How can a nanobody cover exposed hydrophobic side chains while also satisfying the charges and backbone groups around them? This site on a Streptomyces nuclear transport factor 2 family protein poses that problem across helices, loops and a strand edge.

Target: MGRNTETLQRFLALIESGAIEEALRLMDPEVVIHEAESLPYSGDFHGPEGFIRLAETVFGLATLSLSDVRLLEDGDTVISRSKAKFTARATGRVLETEVVELYTFRDARIIEIDAFYKDTHAVVEILRP

Starting nanobody: QVQLQESGGGLVQAGGSLRLSCKASGITLSRFVTTWYRQAPGKERELVALITIFGGIKTVDSVKGRFTISRDNVQNTVYLEMNNLKPEDTAVYYCNADGFLTDPDYWGQGTQVTVSS

This is the structural model for those sequences.
């Protein structure tokens, strides 16, 4: 298991446990997170503070759980493929879908996260009021 | 064993105030999104207010300015302060806690709020 894969596993475990400040320390201060253009949380989020803004927006709209997480490391990139379950807070409607995220590392810290959804349209529709 | 216990409900006249509490054991609420829901007879359960693990707050428009959610990490308790209560606020109020990126959530048993005209 590569160093970057171990770091990503630790990051995801910290996020899952709610240890957010510790998780942020695994990010480069210049990290950028890219989200799909159609989403209510679309765009680029800069720095650990940008990650917090993104997480707050998503939390306000839905619960989100990940399962069946599979990691593939290639050089400085770790690819995460997972099942994602969204539960819309306004309606209680549930969407089960898949997400791929590309984590790029520099000096064992996350410098870029690029998020891809199997069905971005479905995510937009489940989050619609 | 995880347990959420709501308290503070009761009968109140329109225009009155109540403070609901949701005390947790077996989990630390600051690591969960805590949500107050309510369900009136014959209606679907609806979100009222939530507080995230980051302390971010969301309140639905129908109670905005009247209801305030807060969290006391020392007491491991989330509160819903309800002011200027109206008969349409009559419902069973439920506390829910859910973790970021995890299944499932935890529910309390509910506390009745009745607002008489």
């Amino acid at each position: 298991m590569g160093r970057n894969t171990e770091t990503l596993q630790r990051f995801l475990a910290l996020i899952e446990s709610g240890a957010i400040e510790e998780a942020l320390r695994l990010m480069d201060p210049e990290v950028v997170i890219h989200e799909a253009e159609s989403l209510p949380y679309s765009g680029d989020f800069h720095g650990p503070e940008g990650f917090i803004r993104l997480a707050e927006t998503v939390f306000g709209l839905a619960t989100l759980s990940l399962s069946d997480v599979r990691l593939l490391e290639d050089g400085d990139t770790v690819i995460s493929r997972s099942k994602a379950k969204f539960t819309a807070r306004a309606t209680g409607r549930v969407l089960e879908t898949e997400v791929v995220e590309l984590y790029t590392f520099r000096d064992a810290r996350i410098i870029e996260i690029d998020a891809f959804y199997k069905d971005t349209h479905a995510v937009v529709e489940i989050l619609r009021p | 064993q995880v347990q959420l216990q709501e308290s503070g409900g009761g009968l109140v006249q329109a225009g009155g105030s109540l403070r609901l509490s949701c005390k947790a054991s077996g989990i630390t609420l600051s690591r969960f999104v805590t949500t107050w829901y309510r369900q009136a007879p014959g209606k679907e359960r609806e979100l009222v207010a939530l507080i995230t693990i980051f302390g971010g707050i969301k309140t639905v428009d129908s109670v905005k300015g009247r209801f305030t959610i807060s969290r006391d990490n020392v007491q491991n308790t989330v509160y819903l302060e309800m002011n200027n209560l109206k008969p349409e606020d009559t419902a069973v109020y439920y506390c829910n806690a859910d973790g970021f990126l995890t299944d499932p959530d935890y529910w309390g048993q509910g506390t009745q709020v009745t607002v008489s005209s």

The structures here are computed, so every effect on binding is a prediction, not a measurement. Numbering runs sequentially along each chain. All substitutions are in the binder, and each trial is built on and compared with the template, the best design so far.

Q: What do T52S and I53V in CDR2 do together with G99R and P104A in CDR3?

A: They are predicted to improve binding and enter the template. Where Gly99 made little contact, Arg99 lies against target Glu16 and Ser17 and hydrogen-bonds to the Glu16 backbone, a plausible source of the gain. Ser52 keeps the hydrogen bond to target Glu56, while the shorter Val53 retains target Ile20 but loses Phe59. Position 104 stays out of steady contact.

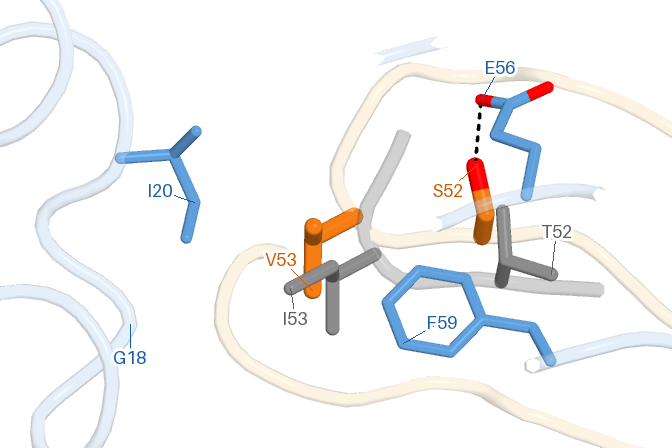
T52S and I53V beside target Ile20, Glu56 and Phe59, with old side chains gray, new ones orange and target residues blue. In every panel, a dashed line is a polar contact in that particular model; a bond that most other predictions lack is treated as absent in the text.

Q: How does V53M in CDR2 fare with F100K in CDR3?

A: The variant ranks far lower and is dropped. Val53 contacts target Ile20, and Phe100 contacts target Phe59 and Leu64. Lysine's charge may suit those nonpolar neighbors poorly, but the variant has no reliable modeled position to confirm this.

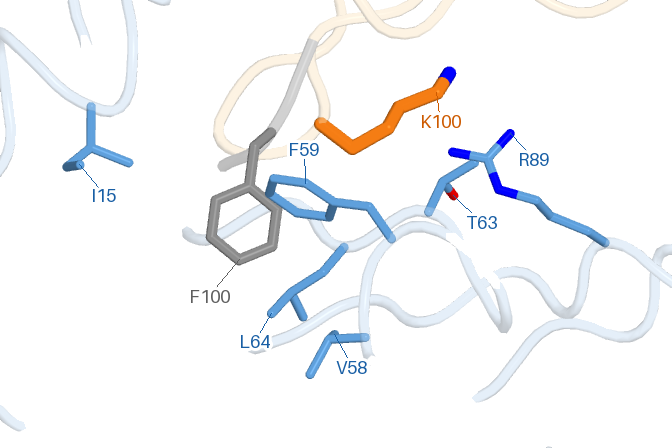
F100K near target Phe59 and Leu64.

Q: What follows from R31H, F54Y and L101I, one in each CDR?

A: The design is predicted to bind far worse, so the template stays. Arg31 hydrogen-bonds to the target Ser17 backbone, Phe54 meets target Ile20 and Ile52, and Leu101 pairs its backbone with target Leu64 and Leu66. Any of these could be disturbed, but the new arrangement is uncertain.

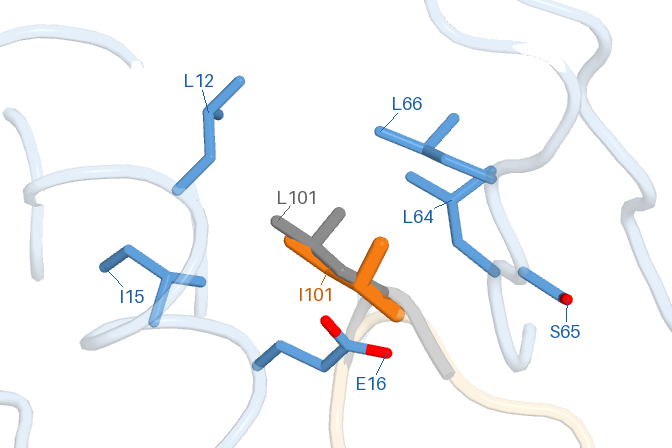
L101I near target Ile15, Leu64 and Leu66.

Q: What about F54H in CDR2 with D98E, R99Y and L101Y in CDR3?

A: This set scores far below the template and is discarded. It alters two hydrophobic contacts, the Arg99 hydrogen bond and the salt bridge from Asp98 to target Arg89. Without a dependable complex, the cause remains open.

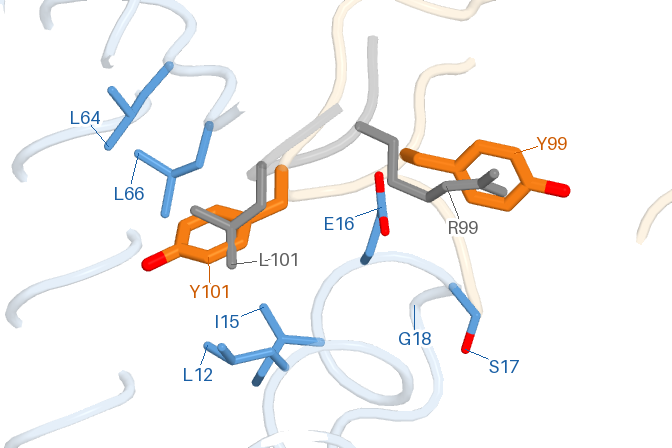
L101Y and R99Y near target Ile15, Glu16 and Leu66.

Q: What happens with T35W in CDR1 plus S52W and G55R in CDR2?

A: They are predicted to impair binding and are not kept. Both tryptophans reach target Phe59, but the hydrogen bonds from Thr35 to target Arg89 and Ser52 to target Glu56 disappear. Arg55 finds no steady partner. Backbone bonds from binder Gly56 to target Glu56 and Leu101 to target Leu66 also go, suggesting that the bulk shifts the fit.

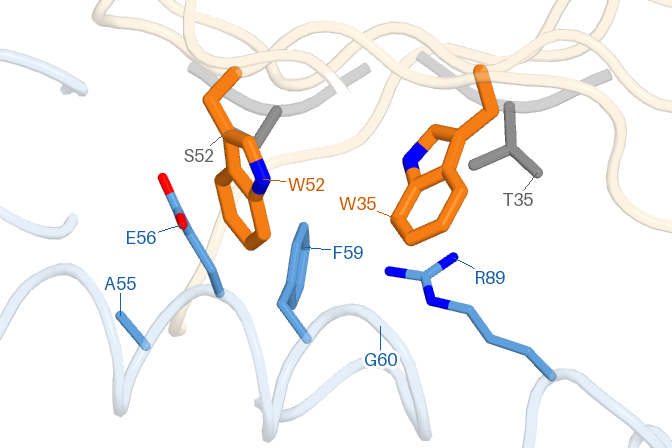
S52W and T35W near target Glu56, Phe59 and Arg89.

Q: How does V33D in CDR1 combine with F100S and T102V in CDR3?

A: The combination is computed to be strongly unfavorable and is set aside. Val33 and Phe100 both rest on target Phe59, and Thr102 on target Glu16. A carboxylate beside that ring may be costly, though the variant cannot be placed reliably.

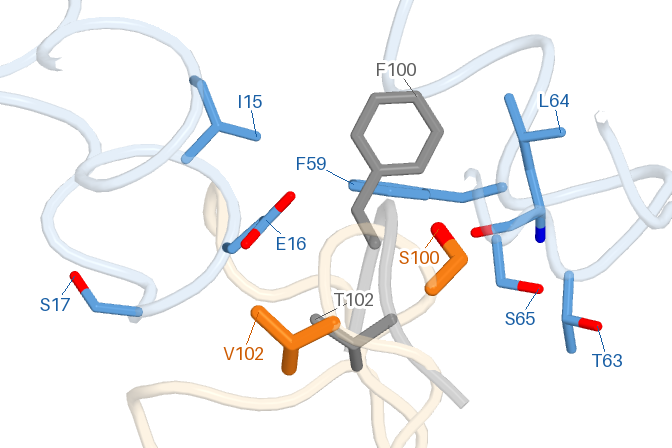
F100S and T102V, overlaid on the template's pose, near target Glu16 and Phe59.

Q: What is the effect of F54E in CDR2 and D98I in CDR3?

A: The pair ranks far lower, leaving the template unchanged. Glutamate replaces a ring facing target Ile20 and Ile52, while isoleucine cannot form the salt bridge to target Arg89. Both look chemically mismatched, although no trustworthy structure emerges.

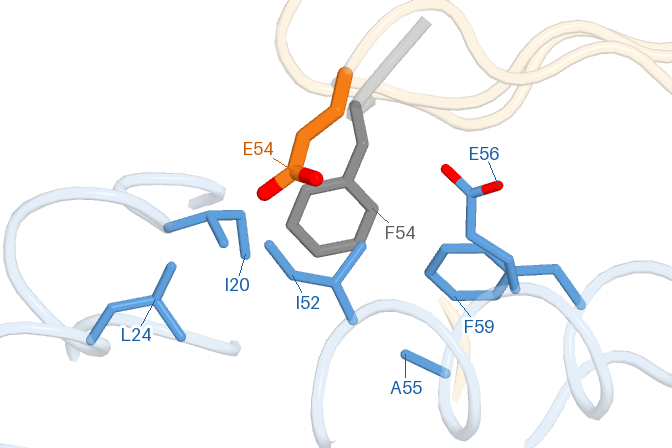
F54E, overlaid on the template's pose, near target Ile20, Ile52 and Phe59.

Q: Where do V33I in CDR1 and T102S in CDR3 leave the design?

A: It scores about level with the template, which is retained. Ile33 meets target Phe59 as valine does, while Ser102 only grazes target Glu16, against which threonine rests. Backbone bonds to target Glu56 and Leu66 are lost without an evident penalty.

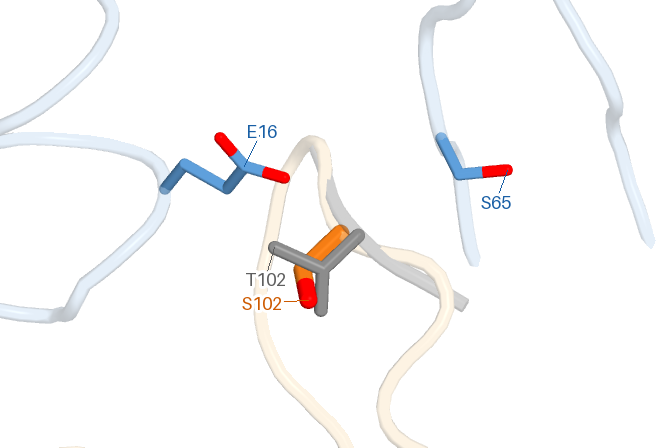
T102S near target Glu16 and Ser65.

Q: What comes of T35V in CDR1 with S52Y in CDR2?

A: The variant is predicted to bind better and becomes the template. Tyr52 extends serine's coverage of target Glu56 and Phe59 to Gly60 and hydrogen-bonds to the Glu56 backbone. This may outweigh several lost contacts, including the hydrogen bond to target Arg89 that Val35 cannot make.

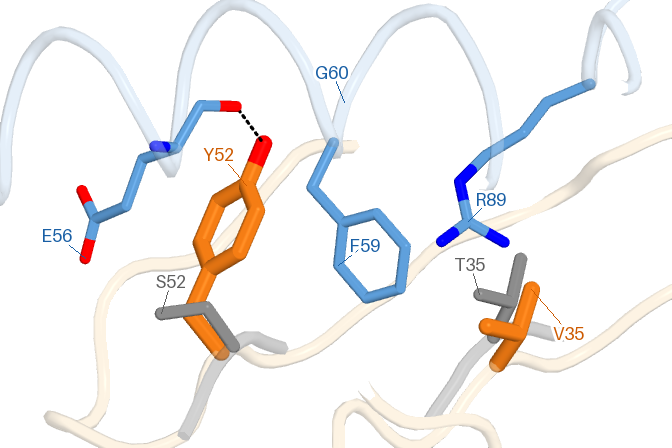
S52Y and T35V near target Glu56, Phe59, Gly60 and Arg89.

Q: What if T102S in CDR3 is paired with V33T in CDR1?

A: This pair is computed to be favorable and is carried forward. Thr33 keeps valine's contact with target Phe59, Ser102 settles against target Glu16, and binder Tyr52 gains a hydrogen bond to the target Gly60 backbone. Both the partner substitution and the template differ from the earlier T102S trial, so neither change earns sole credit.

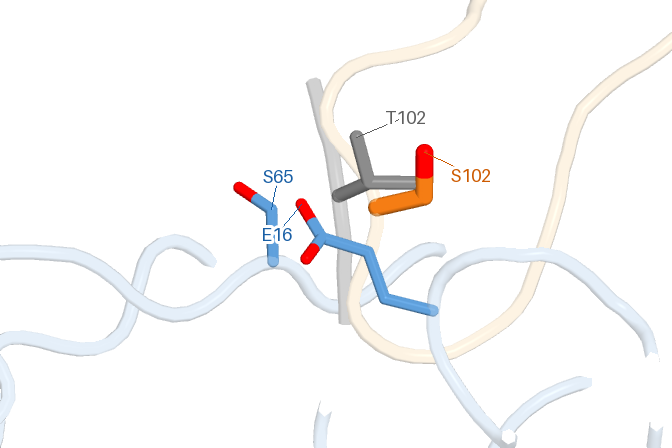
T102S beside target Glu16 and Ser65.

Q: What happens when Y52T and R99G restore two starting residues?

A: The design scores below the template and is not adopted. Thr52 hydrogen-bonds to target Glu56 but gives up Phe59 and Gly60. Gly99 loses arginine's contacts with target Glu16, Ser17 and Gly18. Reduced coverage by either CDR2 or CDR3 could explain the decline.

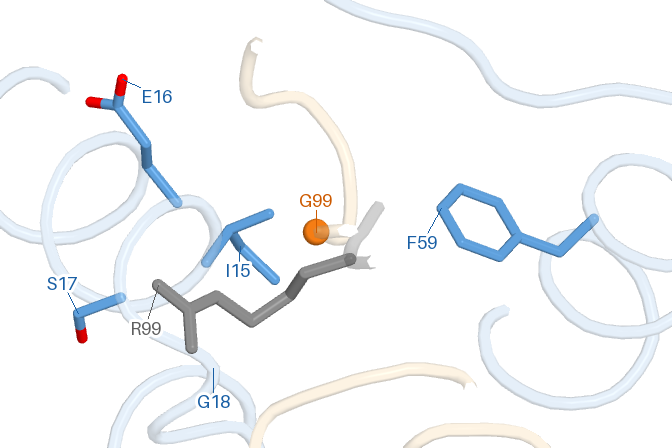
R99G near target Glu16, Ser17 and Gly18.

Q: How do L50W in CDR2 and F100R in CDR3 perform?

A: They are predicted to impair binding severely and are dropped. Leu50 lies against target Arg89, and Phe100 among target Ile15, Ala55, Phe59 and Leu64. Excess bulk or a buried charge could be responsible, but the new contacts cannot be resolved.

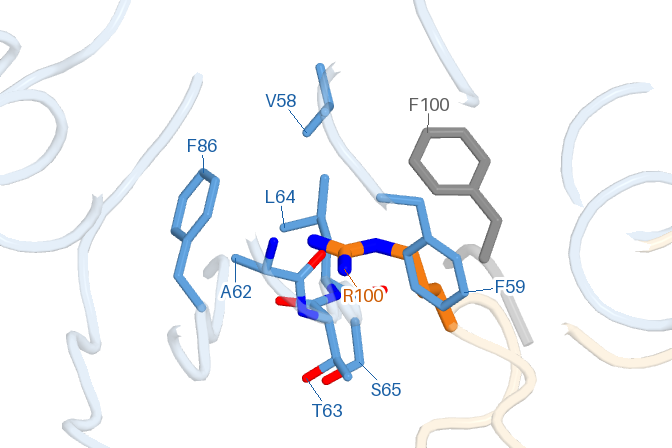
F100R, overlaid on the template's pose, near target Phe59 and Leu64.

Q: What do F100S and D103V do within CDR3?

A: The variant ranks lower, and the template stands. Of phenylalanine's target partners, Ser100 keeps only Phe59, while Val103 loses aspartate's hydrogen bond to target Ser65. That lost bond, or a hydroxyl in nonpolar surroundings, may account for the result.

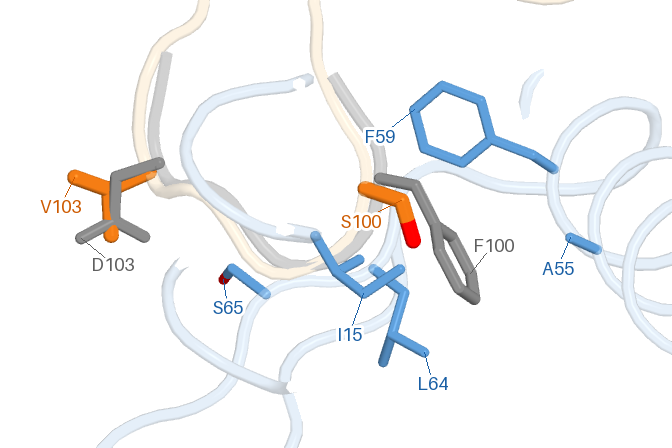
F100S and D103V near target Phe59, Leu64 and Ser65.

Q: How about F32L, Y52S and F100A, one in each CDR?

A: The design is predicted to bind far better and becomes the template. Direct contacts do not explain this: position 32 has no steady partner before or after, Ser52 loses tyrosine's contacts, and Ala100 keeps only target Phe59. Elsewhere, binder Arg31, Val53 and Phe54 gain target Ser17, Gly18 and Ile15, respectively. Smaller side chains may let the loops settle differently.

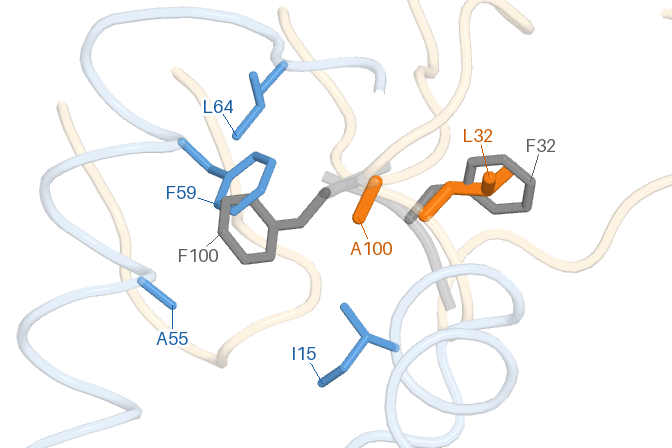
F100A and F32L, with target Ile15, Ala55, Phe59 and Leu64.

Q: What results from L50W, F54Y and G55S in CDR2 with D103Y in CDR3?

A: The set scores far below the template and is discarded. Tyr54 bonds to the target Glu21 backbone but leaves Ile15, Ala55 and Phe59. Trp50 loses target Arg89, and Ser55, like glycine, only brushes target Glu56. Tyr103 touches target Ser65 and Lys85 without aspartate's hydrogen bond and salt bridge. The new bonds apparently cannot repay these losses.

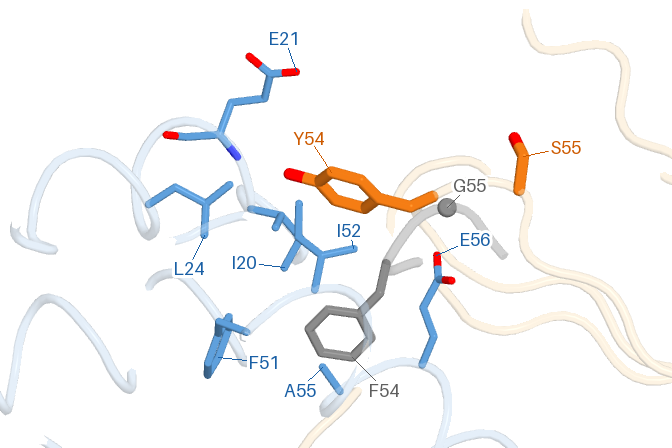
F54Y and G55S near target Ile20, Glu21, Ile52 and Glu56.

Q: How do V53M, G55K and G56R in CDR2 fare with D98L in CDR3?

A: They are computed to be strongly unfavorable and are not kept. Met53 retains target Ile20 but loses Gly18, and Lys55 has no steady partner. Arg56 touches target Glu56 but forfeits glycine's backbone hydrogen bond, while Leu98 trades the salt bridge with target Arg89 for contact with Thr63. These polar losses plausibly contribute.

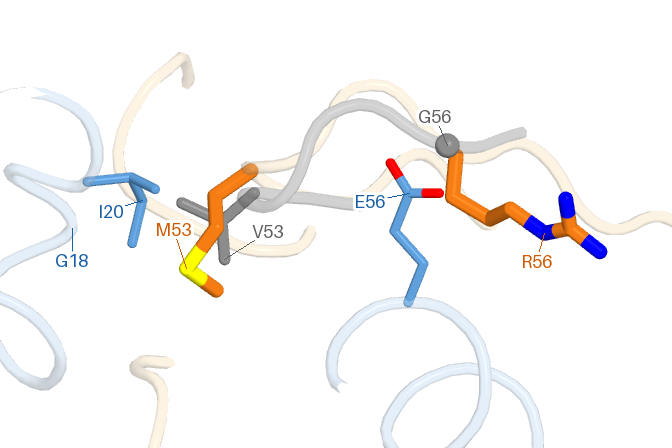
V53M and G56R near target Gly18, Ile20 and Glu56.

The best design carries F32L, V33T, T35V, T52S, I53V, G99R, F100A, T102S and P104A. Its interface is modeled with confidence, and it is predicted to bind far better than the start.

Final nanobody: QVQLQESGGGLVQAGGSLRLSCKASGITLSRLTTVWYRQAPGKERELVALISVFGGIKTVDSVKGRFTISRDNVQNTVYLEMNNLKPEDTAVYYCNADRALSDADYWGQGTQVTVSS

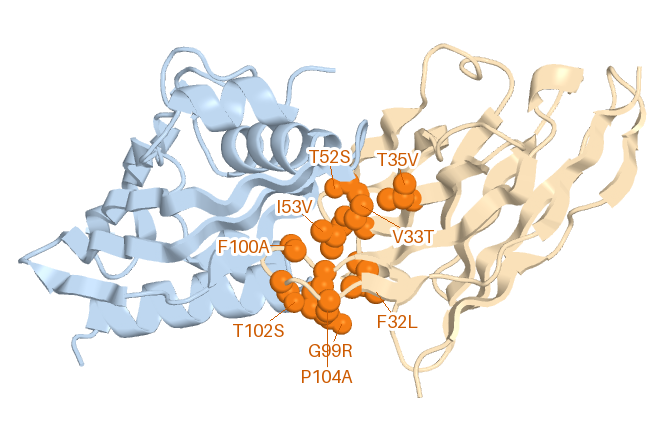
The final complex, with the target pale blue, the binder pale orange and side chains that differ from the start as orange spheres.

The predictions favor a hydrophobic center, with binder Phe54 against target Ile15, Ile20, Ile52, Ala55 and Phe59, and binder Leu101 pairing its backbone with target Leu64 and Leu66. Around it, they favor acidic Asp98 and Asp103 opposite target Arg89 and Lys85, long Arg31 and Arg99 side chains near target Ser17 and Glu16, and Gly56 offering its backbone to target Glu56.

Binder positions 52 and 100 need not be large, since serine and alanine serve in the best combination. The predictions disfavor combinations with charge at binder position 33 or 100, a more polar replacement for Phe54, tryptophan at 50, or loss of either aspartate. Because every trial changes several residues, each of these preferences remains an inference.